Client: The target is a pyrin domain-containing protein from Theria.
Target sequence: MGITPRNILMNILEDLIEEELKKFKFQLEDPPLKDFGPLPRSQLHSAQPVDLAELLIRHYGVNYAVEVTKAVLEIINQRDLVEKLEQAIEKGKNRSN
Starting antibody, heavy-chain then light-chain: VH: EVQLVESGGGLVQPGGSLRLSCAASGFTSSSSNMHWVRQAPGKGLEWVARIFTDSGDKRYADSVKGRFTISADTSKNTAYLQMNSLRAEDTAVYYCSRPYVPGVSEEDVWGQGTLVTVSS VL: DIQMTQSPSSLSASVGDRVTITCRASQDIGDDLAWYQQKPGKAPKLLIYSTDTLASGVPSRFSGSRSGTDFTLTISSLQPEDFATYYCQQEDLYSTTFGQGTKVEIK

Folding the sequences together gives this model.
């Protein structure tokens, strides 16, 4: 399993503790970024990080999923994870060159 | 009704420059993931560039990196493609496109295309 | 960049035929594959995203599936309006890639 968008998002989301993951899911139901359609509560309720990564990518597409994830992480005060996500994306870019 | 209208195409010599515009109207949503896709005469589709206007994040196909610049002016609802150092292989119809986003849009939106011809 | 190889490059079929078009990714892309239809002189139109999800208004005779890195577009009963060129499209974090296209012609 290489470095894929799903794995990058999953690894970031796995660093959220249960309380933080609950906050993350809450924001996805009515995300603060305008024009990103919300994910339905029924799909989020029991979702684990791997399920969330899949849902984000399926719902928003790869690139929007990253943008939504960064925005929600900032809102729930997870700036260190935003930076980690940005670094993982940049690391993947350098490897593909 | 959502519409995208490309303009700025034309005939240009190799090494020349052109600036394409993609004017958007009728949006019910301000989210903008704008793409440029080109199609050489009788050939397939080739993705060129995209921009997220919220974050300013930009990506380019390897074939155009360093020569083309995508940008947007949200006050005018317009995306641009600045094409420099043009080559014969850049000859194509250039489409702008706003991809489908579930829960936000009903369908993908494409313009009519604008022809760029690079010929000496 | 990820390479997308479509086959066949063209095919001839009759109204009512079942048509299948294949797209192979050069590496694992998960389900991040879309199918577009393009008629002559027109812009492309999205048919399927995320491998098997029909875009709004797309007839149910279109379907998508995946086996590993091989993706298939199926038209269960070809209609006159389905004569077109079909493209697969993949998107990753750094670029987007189209297949070379499959032209579906009337026999």
């Amino acid at each position: 399993m290489g470095i894929t968008p799903r794995n990058i998002l999953m690894n970031i989301l796995e660093d959220l503790i249960e309380e933080e993951l609950k906050k993350f899911k809450f924001q996805l139901e009515d995300p603060p970024l305008k024009d990103f359609g919300p994910l339905p509560r029924s799909q989020l309720h029991s979702a684990q990080p791997v399920d969330l990564a899949e849902l984000l990518i399926r719902h928003y597409g790869v690139n929007y999923a990253v943008e939504v994830t960064k925005a929600v992480l900032e809102i729930i005060n997870q700036r260190d994870l935003v930076e980690k996500l940005e670094q993982a994306i940049e690391k993947g870019k350098n490897r593909s060159n | 009704e959502v519409q995208l209208v490309e303009s700025g195409g034309g005939l240009v010599q190799p090494g020349g420059s052109l600036r394409l515009s993609c004017a958007a109207s009728g949006f019910t949503s301000s989210s903008s993931n704008m793409h440029w896709v080109r199609q050489a005469p009788g050939k397939g589709l080739e993705w060129v560039a995209r921009i997220f206007t919220d974050s300013g994040d930009k990506r380019y196909a390897d074939s155009v990196k360093g020569r083309f610049t995508i940008s947007a002016d949200t006050s005018k609802n317009t995306a641009y493609l600045q094409m420099n150092s043009l080559r014969a292989e850049d000859t194509a119809v250039y489409y702008c496109s706003r991809p489908y986003v579930p829960g936000v849009s009903e369908e993908d939106v494409w313009g009519q295309g604008t022809l760029v011809t690079v010929s000496s | 960049d990820i390479q997308m190889t479509q086959s066949p490059s063209s095919l001839s079929a009759s109204v009512g035929d079942r048509v299948t078009i294949t797209c192979r990714a050069s590496q694992d892309i998960g389900d991040d594959l879309a199918w577009y239809q393009q008629k002559p002189g027109k812009a492309p139109k999205l048919l399927i995203y995320s491998t098997d999800t029909l875009a709004s208004g797309v007839p149910s005779r279109f379907s998508g599936s995946r086996s590993g890195t091989d993706f298939t577009l199926t038209i269960s009963s070809l209609q006159p309006e389905d004569f077109a060129t079909y493209y697969c499209q993949q998107e990753d974090l750094y670029s987007t890639t189209f297949g070379q296209g499959t032209k579906v012609e009337i026999k």
Every pose and outcome here is computed, not measured: a structure prediction model scores the interface, and each mutation's effect is inferred from that. Residues are numbered sequentially along each chain. True or false: relative to the starting design, heavy-chain Ser31Ala in CDR-H1 with heavy-chain Arg50Phe in CDR-H2 would favor binding.

Consultant: False; the pair is predicted to disfavor binding. In the working design, heavy-chain Ser31 only grazes the target's Lys34, Asp35, Phe36 and Tyr64, while heavy-chain Arg50 hydrogen-bonds to the target's Asn63. The model finds no reliable pose for the variant, so its new contacts can't be read. One likely factor is that Phe cannot replace the polar bond Arg makes to Asn63.

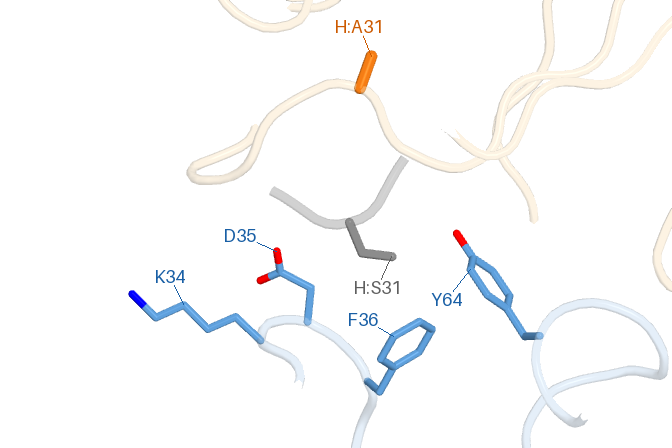
Heavy-chain Ser31Ala near the target's Lys34, Asp35, Phe36 and Tyr64, with the old side chain gray, the new one orange and the target blue. Only one of the repeated predictions is pictured each time, with dashes for its possible hydrogen bonds; the text goes by what most predictions agree on, which may be fewer bonds.

Client: How does heavy-chain Asn33Asp in CDR-H1, joined by light-chain Leu93Ala in CDR-L3, compare with the working design?

Consultant: It probably underperforms, by the model's estimate. Heavy-chain Asn33 lies against the target's Tyr64 and hydrogen-bonds to it through its backbone. Light-chain Leu93 fills a greasy patch formed by the target's Pro5, Val62, Val66 and Ile89. Again the variant has no trustworthy pose. Ala is probably too small to cover that patch, though the two mutations aren't separated.

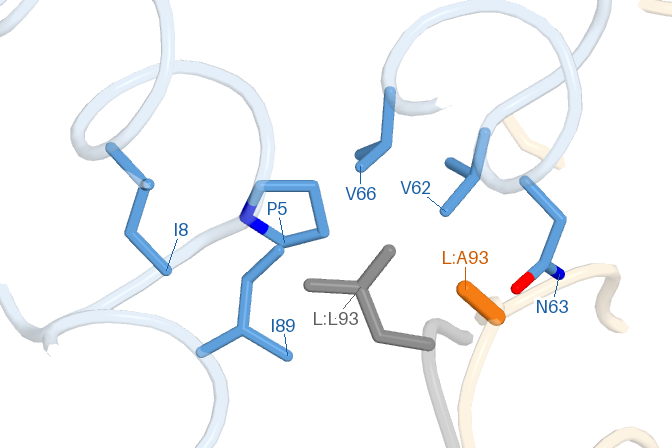
Light-chain Leu93Ala beside the target's Pro5, Ile8, Val62, Asn63, Val66 and Ile89.

Client: In CDR-H3, if heavy-chain Val101Pro and Pro102Arg were adopted together, would they be worth keeping?

Consultant: Yes, predicted binding improves, and both join the working design. Heavy-chain Val101 packs against the target's Tyr64; Pro101 merely grazes Asp35. Heavy-chain Arg102 still covers the target's His59, as Pro102 did, and adds a backbone-to-backbone hydrogen bond with Gly37. Elsewhere, the heavy-chain Asn33 backbone bond to Tyr64 and the heavy-chain Val104 packing on Phe36 disappear. The new backbone bond may help offset those losses, but the contacts alone don't settle why the pair wins.

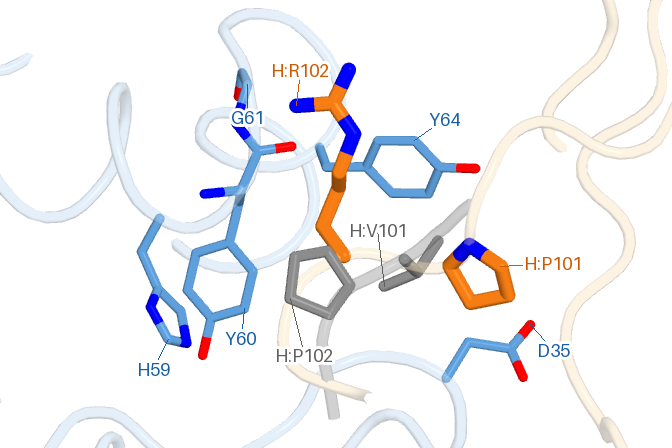
Heavy-chain Val101Pro and Pro102Arg near the target's Asp35, His59, Tyr60, Gly61 and Tyr64.

Client: Is complex formation favoured or disfavoured by heavy-chain Ser29Met in CDR-H1 with heavy-chain Ser55Asp in CDR-H2?

Consultant: Neither; predicted formation is essentially unaffected, so the working design stands. Heavy-chain Ser29 just brushes the target's Lys34, and Met29 has no lasting contact. Heavy-chain Ser55 hydrogen-bonds to the target's Glu67. Asp55 forms a salt bridge with Lys70 instead, but sits close to Glu67, another acid. That attraction and repulsion may roughly cancel. Nearby, heavy-chain Arg50 trades its bond to Asn63 for a salt bridge with Glu67.

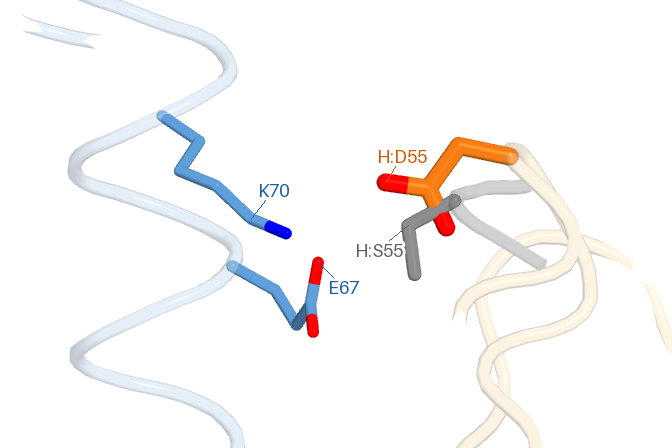
Heavy-chain Ser55Asp near the target's Glu67 and Lys70.

Client: Would a variant with heavy-chain Val104Gln in CDR-H3, plus light-chain Glu91Arg and Leu93Phe in CDR-L3, outcompete the working design?

Consultant: No, plausibly it would lose, and the predicted drop is large. Heavy-chain Val104 has only a faint touch on the target's Gly37. Light-chain Glu91 matters more on paper: it packs on the target's Val62 and Asn63 and hydrogen-bonds to Asn63. Light-chain Leu93 packs on Pro5 and Val62. The variant's pose is unreliable, so blame can't be divided, but bulkier Phe may not fit where Leu does.

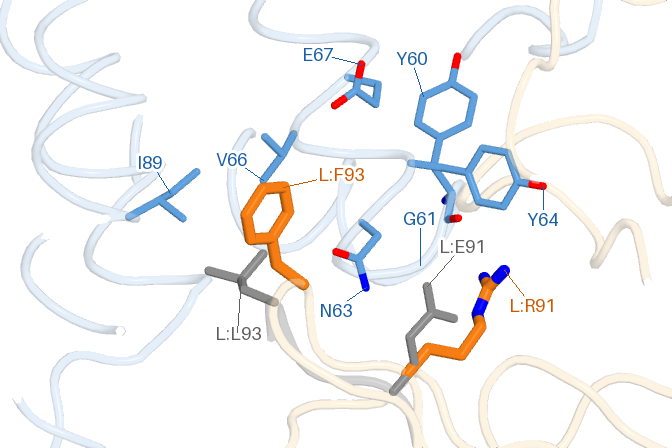
Light-chain Glu91Arg and Leu93Phe near the target's Tyr60, Gly61, Asn63, Tyr64, Val66, Glu67 and Ile89.

Client: True or false: heavy-chain Val104Ser in CDR-H3 and light-chain Tyr94Trp in CDR-L3 would together favor binding.

Consultant: True, according to the prediction, and both are carried forward. Heavy-chain Val104 gives up only its faint touch on Gly37. Light-chain Tyr94 packs on the target's Ile89, Gly92 and Lys93; Trp94 keeps those and reaches Pro5 and Ile8 as well. It holds a hydrogen bond to the backbone of Ile89 but drops the one to Lys93. The larger aromatic surface probably helps, though Ser104 isn't tested apart from it.

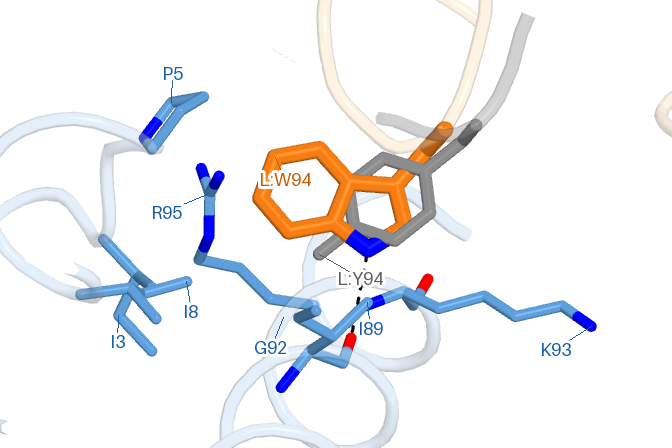
Light-chain Tyr94Trp beside the target's Ile3, Pro5, Ile8, Ile89, Gly92, Lys93 and Arg95.

Client: How do heavy-chain Ser31Asp and Asn33Phe in CDR-H1, with heavy-chain Glu106Pro in CDR-H3, affect this binder?

Consultant: The variant probably matches the working design, which stays unchanged. Heavy-chain Asp31 makes only light touches, as Ser31 does, and position 106 has no steady contact either way. Heavy-chain Asn33 offers a backbone hydrogen bond to the target's Asp35. Phe33 packs on Asn63, Tyr64 and Glu67, with its backbone bonded to Tyr64. Meanwhile, heavy-chain Phe52 loses its packing on Asn63 and Tyr64, so one aromatic ring may simply be standing in for another.

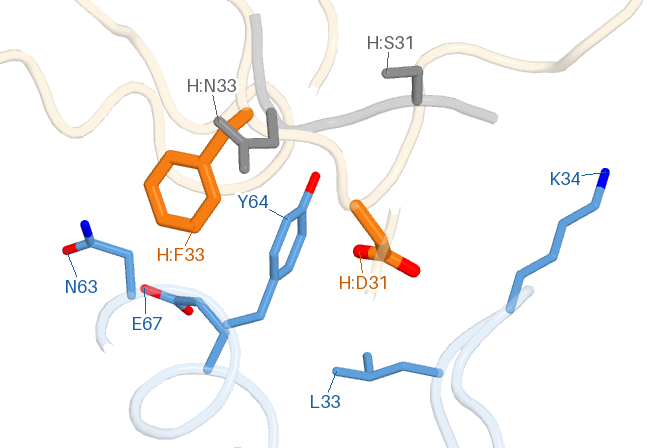
Heavy-chain Ser31Asp and Asn33Phe near the target's Leu33, Lys34, Asn63, Tyr64 and Glu67.

Client: Would heavy-chain Asn33Phe be worth keeping alongside heavy-chain Thr53Ile and Asp54Arg, both in CDR-H2?

Consultant: Not especially; predicted binding barely changes, and none is kept. Heavy-chain Phe33 makes the same contacts as in the previous variant, again at the expense of heavy-chain Phe52. Position 53 touches nothing steadily. Heavy-chain Asp54 packs on the target's Leu33 and Tyr64 and hydrogen-bonds to Tyr64, whereas Arg54 barely reaches Leu33. Losing those contacts may offset what Phe33 gains.

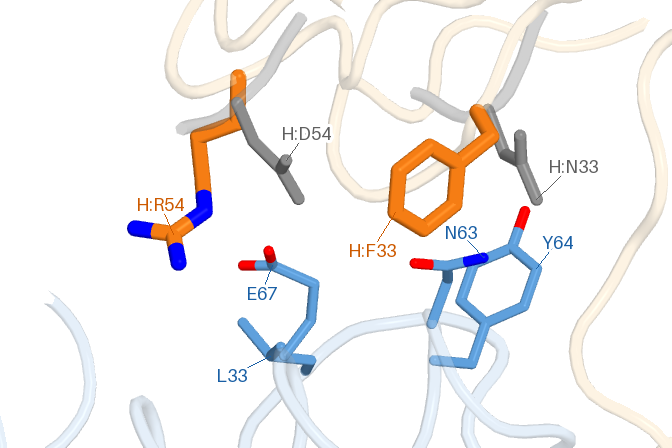
Heavy-chain Asn33Phe and Asp54Arg near the target's Leu33, Asn63, Tyr64 and Glu67.

Client: Is complex formation favoured or disfavoured by heavy-chain Ser32Arg in CDR-H1, heavy-chain Pro101Ile in CDR-H3 and light-chain Tyr49Gln in the framework?

Consultant: Disfavoured, and strongly, in the model's view. Yet the contacts look richer. Heavy-chain Ser32 only skims the target's Asp35 and Tyr64, while Arg32 packs on Lys34 and Phe36 and forms a salt bridge with Asp35. Heavy-chain Ile101 packs on Phe36 and Tyr64, where Pro101 makes light touches. Light-chain Gln49 loses a faint touch on Arg58. Nothing here explains so large a fall; more contacts don't guarantee a better prediction.

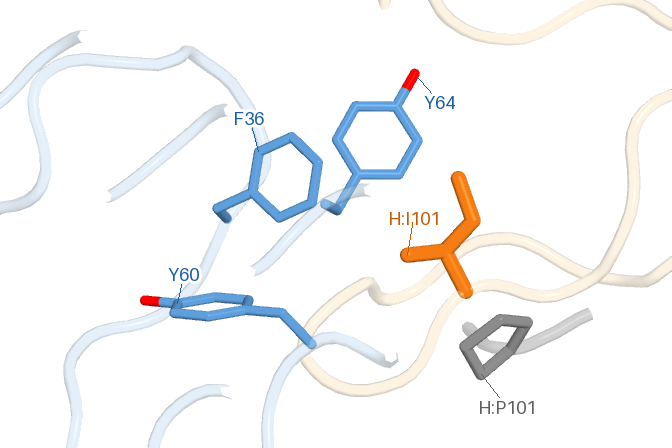
Heavy-chain Pro101Ile near the target's Phe36, Tyr60 and Tyr64.

Client: Would heavy-chain Ser55Thr in CDR-H2, heavy-chain Gly103Ala in CDR-H3 and light-chain Trp94Phe in CDR-L3 outcompete the working design?

Consultant: No, plausibly the variant would lose by a wide predicted margin. Light-chain Phe94 keeps its packing on the target's Gly92 and Lys93 but gives up Pro5, Ile8, Ile89 and the hydrogen bond to Ile89's backbone. Heavy-chain Thr55 loses Ser55's hydrogen bond to Glu67 and packs on Leu33 instead. Heavy-chain Ala103 barely meets His59. Phe is smaller than Trp and has no polar group for that bond, a likely part of the loss.

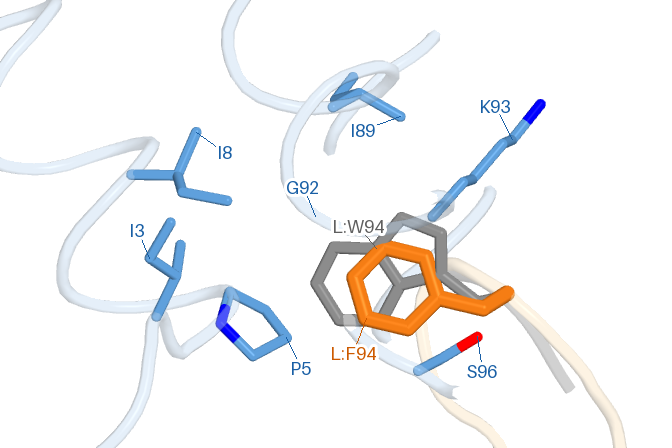
Light-chain Trp94Phe beside the target's Ile3, Pro5, Ile8, Ile89, Gly92, Lys93 and Ser96.

Client: True or false: heavy-chain Ser31Asp in CDR-H1 with heavy-chain Asp57Thr in CDR-H2 would favor binding.

Consultant: False; the prediction is that it would disfavor binding. Heavy-chain Asp31 makes a weak touch on the target's Leu33 in place of Ser31's on Asp35. Heavy-chain Asp57 packs on the target's Glu67 despite their matching negative charges, and Thr57 scarcely reaches it. Relieving that repulsion might be expected to help, and heavy-chain Arg102 even gains hydrogen bonds to Gly37 and Arg58. The lost packing may count for more, but the contacts don't settle it.

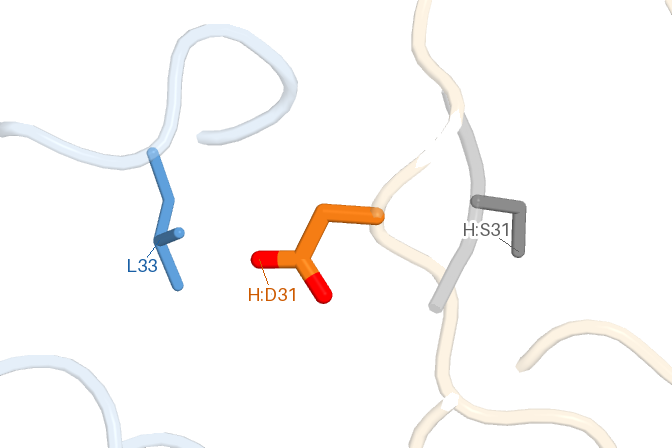
Heavy-chain Ser31Asp near the target's Leu33.

Client: How does heavy-chain Asn33Phe fare when paired with heavy-chain Ser105Gly in CDR-H3 and light-chain Ala55Gln in CDR-L2?

Consultant: This variant probably outperforms the reference, so all three mutations enter the working design. Heavy-chain Phe33 once more packs on the target's Asn63, Tyr64 and Glu67, and heavy-chain Phe52 once more lets go of Asn63 and Tyr64. Heavy-chain Tyr100 gains packing on Asp35. Neither Gly105 nor Gln55 touches the target steadily. Since Phe33 came out level in two other combinations, the contacts don't reveal why this one is predicted to do better.

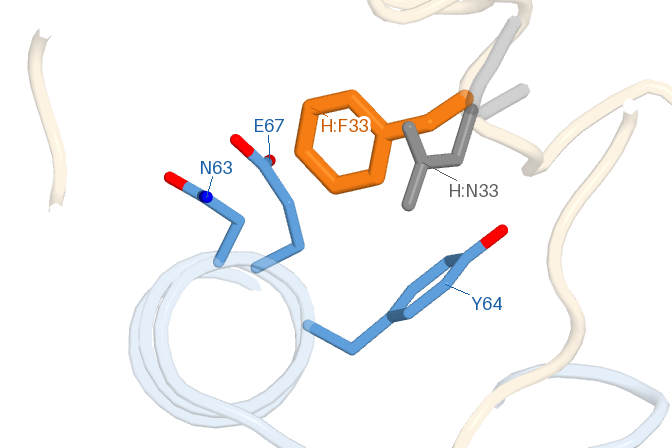
Heavy-chain Asn33Phe near the target's Asn63, Tyr64 and Glu67.

Client: Would heavy-chain Arg102Leu in CDR-H3, light-chain Asp32Tyr in CDR-L1 and light-chain Tyr49Ser in the framework be worth keeping?

Consultant: No, predicted binding declines with them. Heavy-chain Leu102 keeps the backbone-to-backbone bond with the target's Tyr60 and packs on Tyr60 and Gly61. Light-chain Asp32 forms a salt bridge with the target's Arg6; Tyr32 gives that up for a hydrogen bond to Glu54 and packing on Ile57. Light-chain Ser49 loses a faint touch on Arg58. Losing the charge pair with Arg6 is a plausible cost, but not an isolated one.

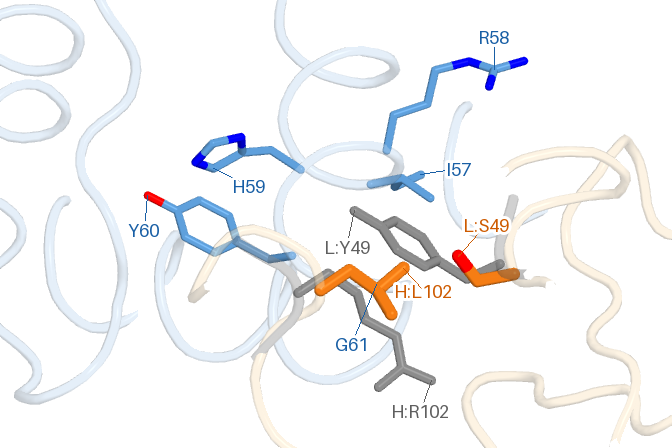
Heavy-chain Arg102Leu and light-chain Tyr49Ser near the target's Ile57, Arg58, His59, Tyr60 and Gly61.

Client: Is complex formation favoured or disfavoured by light-chain Asp32Tyr in CDR-L1 with light-chain Leu93Ala in CDR-L3?

Consultant: Disfavoured, with a large predicted loss. Light-chain Tyr32 again swaps the Arg6 salt bridge for a hydrogen bond to Glu54. Light-chain Leu93 packs on the target's Pro5, Val62, Asn63, Val66 and Ile89, while Ala93 only skims Pro5 and Asn63. The neighboring light-chain Glu91 and Asp92 also lose their hydrogen bonds to Asn63. The shorter side chain probably leaves nonpolar surface uncovered.

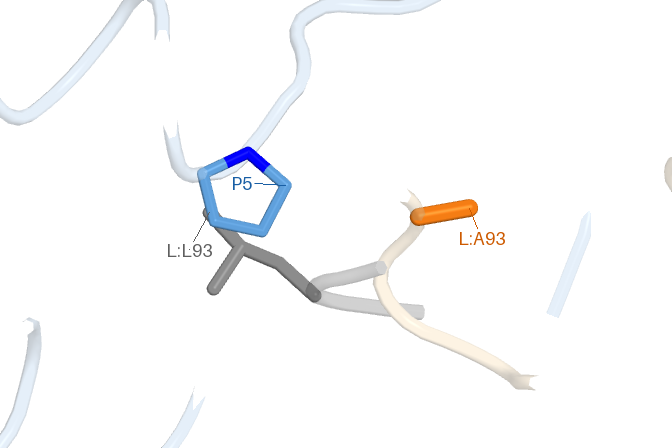
Light-chain Leu93Ala near the target's Pro5.

Client: Would heavy-chain Ser30Arg and Ser31Asp, both in CDR-H1, outcompete the working design?

Consultant: Plausibly not; they look evenly matched in the prediction, and the working design stays. Position 30 has no steady contact before or after. Heavy-chain Ser31 lightly touches the target's Leu33, Phe36 and Tyr64; Asp31 packs on Leu33 alone. Heavy-chain Thr28 gains packing on Lys34. These are small shifts at the edge of the interface, consistent with a level result.

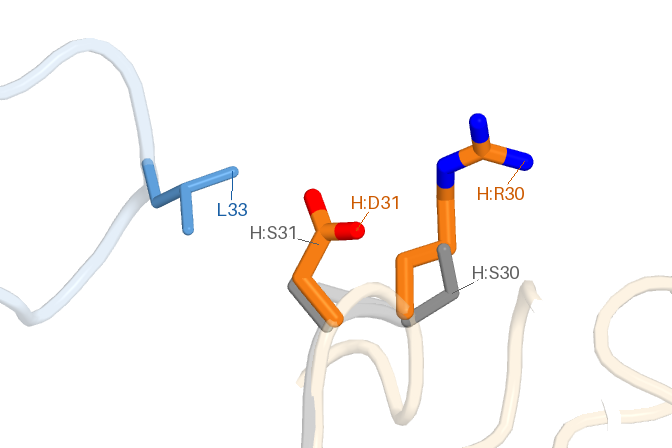
Heavy-chain Ser30Arg and Ser31Asp near the target's Leu33.

Client: True or false: in the present working design, heavy-chain Ser31Asp with heavy-chain Asp57Thr would favor binding.

Consultant: False; binding is predicted to be unaffected, so neither is adopted. Heavy-chain Asp31 packs on the target's Leu33 and hydrogen-bonds to the backbone of Lys34. Heavy-chain Asp57 has no steady contact in this background, and Thr57 only brushes Lys70. The same pair was predicted to hurt earlier, when Asp57 packed on Glu67; now there may be less to lose.

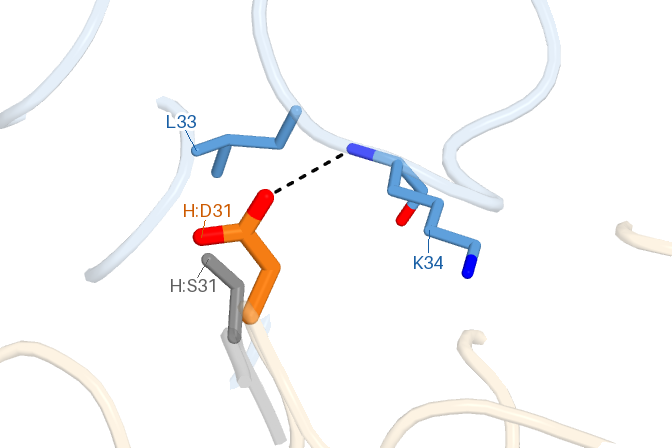
Heavy-chain Ser31Asp near the target's Leu33 and Lys34.

Client: Which design is best overall, and what does this target want from a binder?

Consultant: The best is the working design from the Asn33Phe, Ser105Gly and Ala55Gln variant, which also carries heavy-chain Val101Pro, Pro102Arg and Val104Ser and light-chain Tyr94Trp. It is predicted to be far better than the start.
Final antibody, heavy-chain then light-chain: VH: EVQLVESGGGLVQPGGSLRLSCAASGFTSSSSFMHWVRQAPGKGLEWVARIFTDSGDKRYADSVKGRFTISADTSKNTAYLQMNSLRAEDTAVYYCSRPYPRGSGEEDVWGQGTLVTVSS VL: DIQMTQSPSSLSASVGDRVTITCRASQDIGDDLAWYQQKPGKAPKLLIYSTDTLQSGVPSRFSGSRSGTDFTLTISSLQPEDFATYYCQQEDLWSTTFGQGTKVEIK

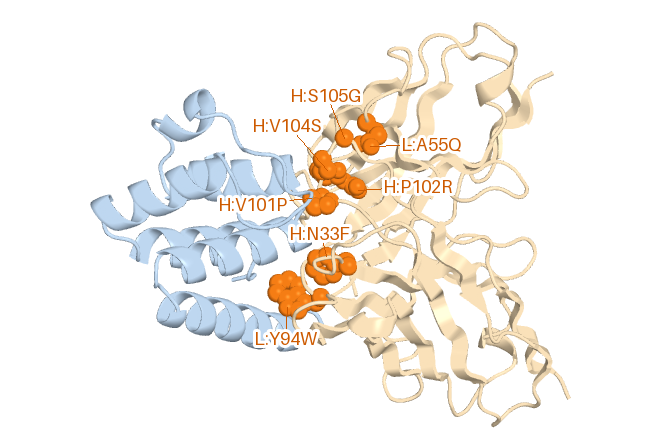
The whole final complex, with the target pale blue, the binder pale orange and the side chains that differ from the start as orange spheres.

Consultant: The predictions favor a light chain that covers the target's nonpolar patch. Position 93 seems to want Leu: both variants with Ala and the one with Phe lose, always with companions. Position 94 seems to want a broad aromatic that can also hydrogen-bond; Trp arrives with a gain, Phe with a large loss. Light-chain Glu91 and Asp92 bond to the target's Asn63, and light-chain Asp32 pairs with Arg6, so keeping the acids at 91 and 32 looks prudent.

On the heavy chain, Phe33 suits the surface around Tyr64, though its benefit depends on its companions. Arg50 bonds to Asn63, and its one replacement, Phe, comes with a loss. Pro101 and Arg102 enter together with a gain, and variants replacing either one lose. Position 31 tolerates Asp without clear benefit. What to avoid, as far as these predictions go, is shrinking the side chain at light-chain 93, trading away polar partners of Asn63 or Arg6, and assuming that extra contacts mean better binding.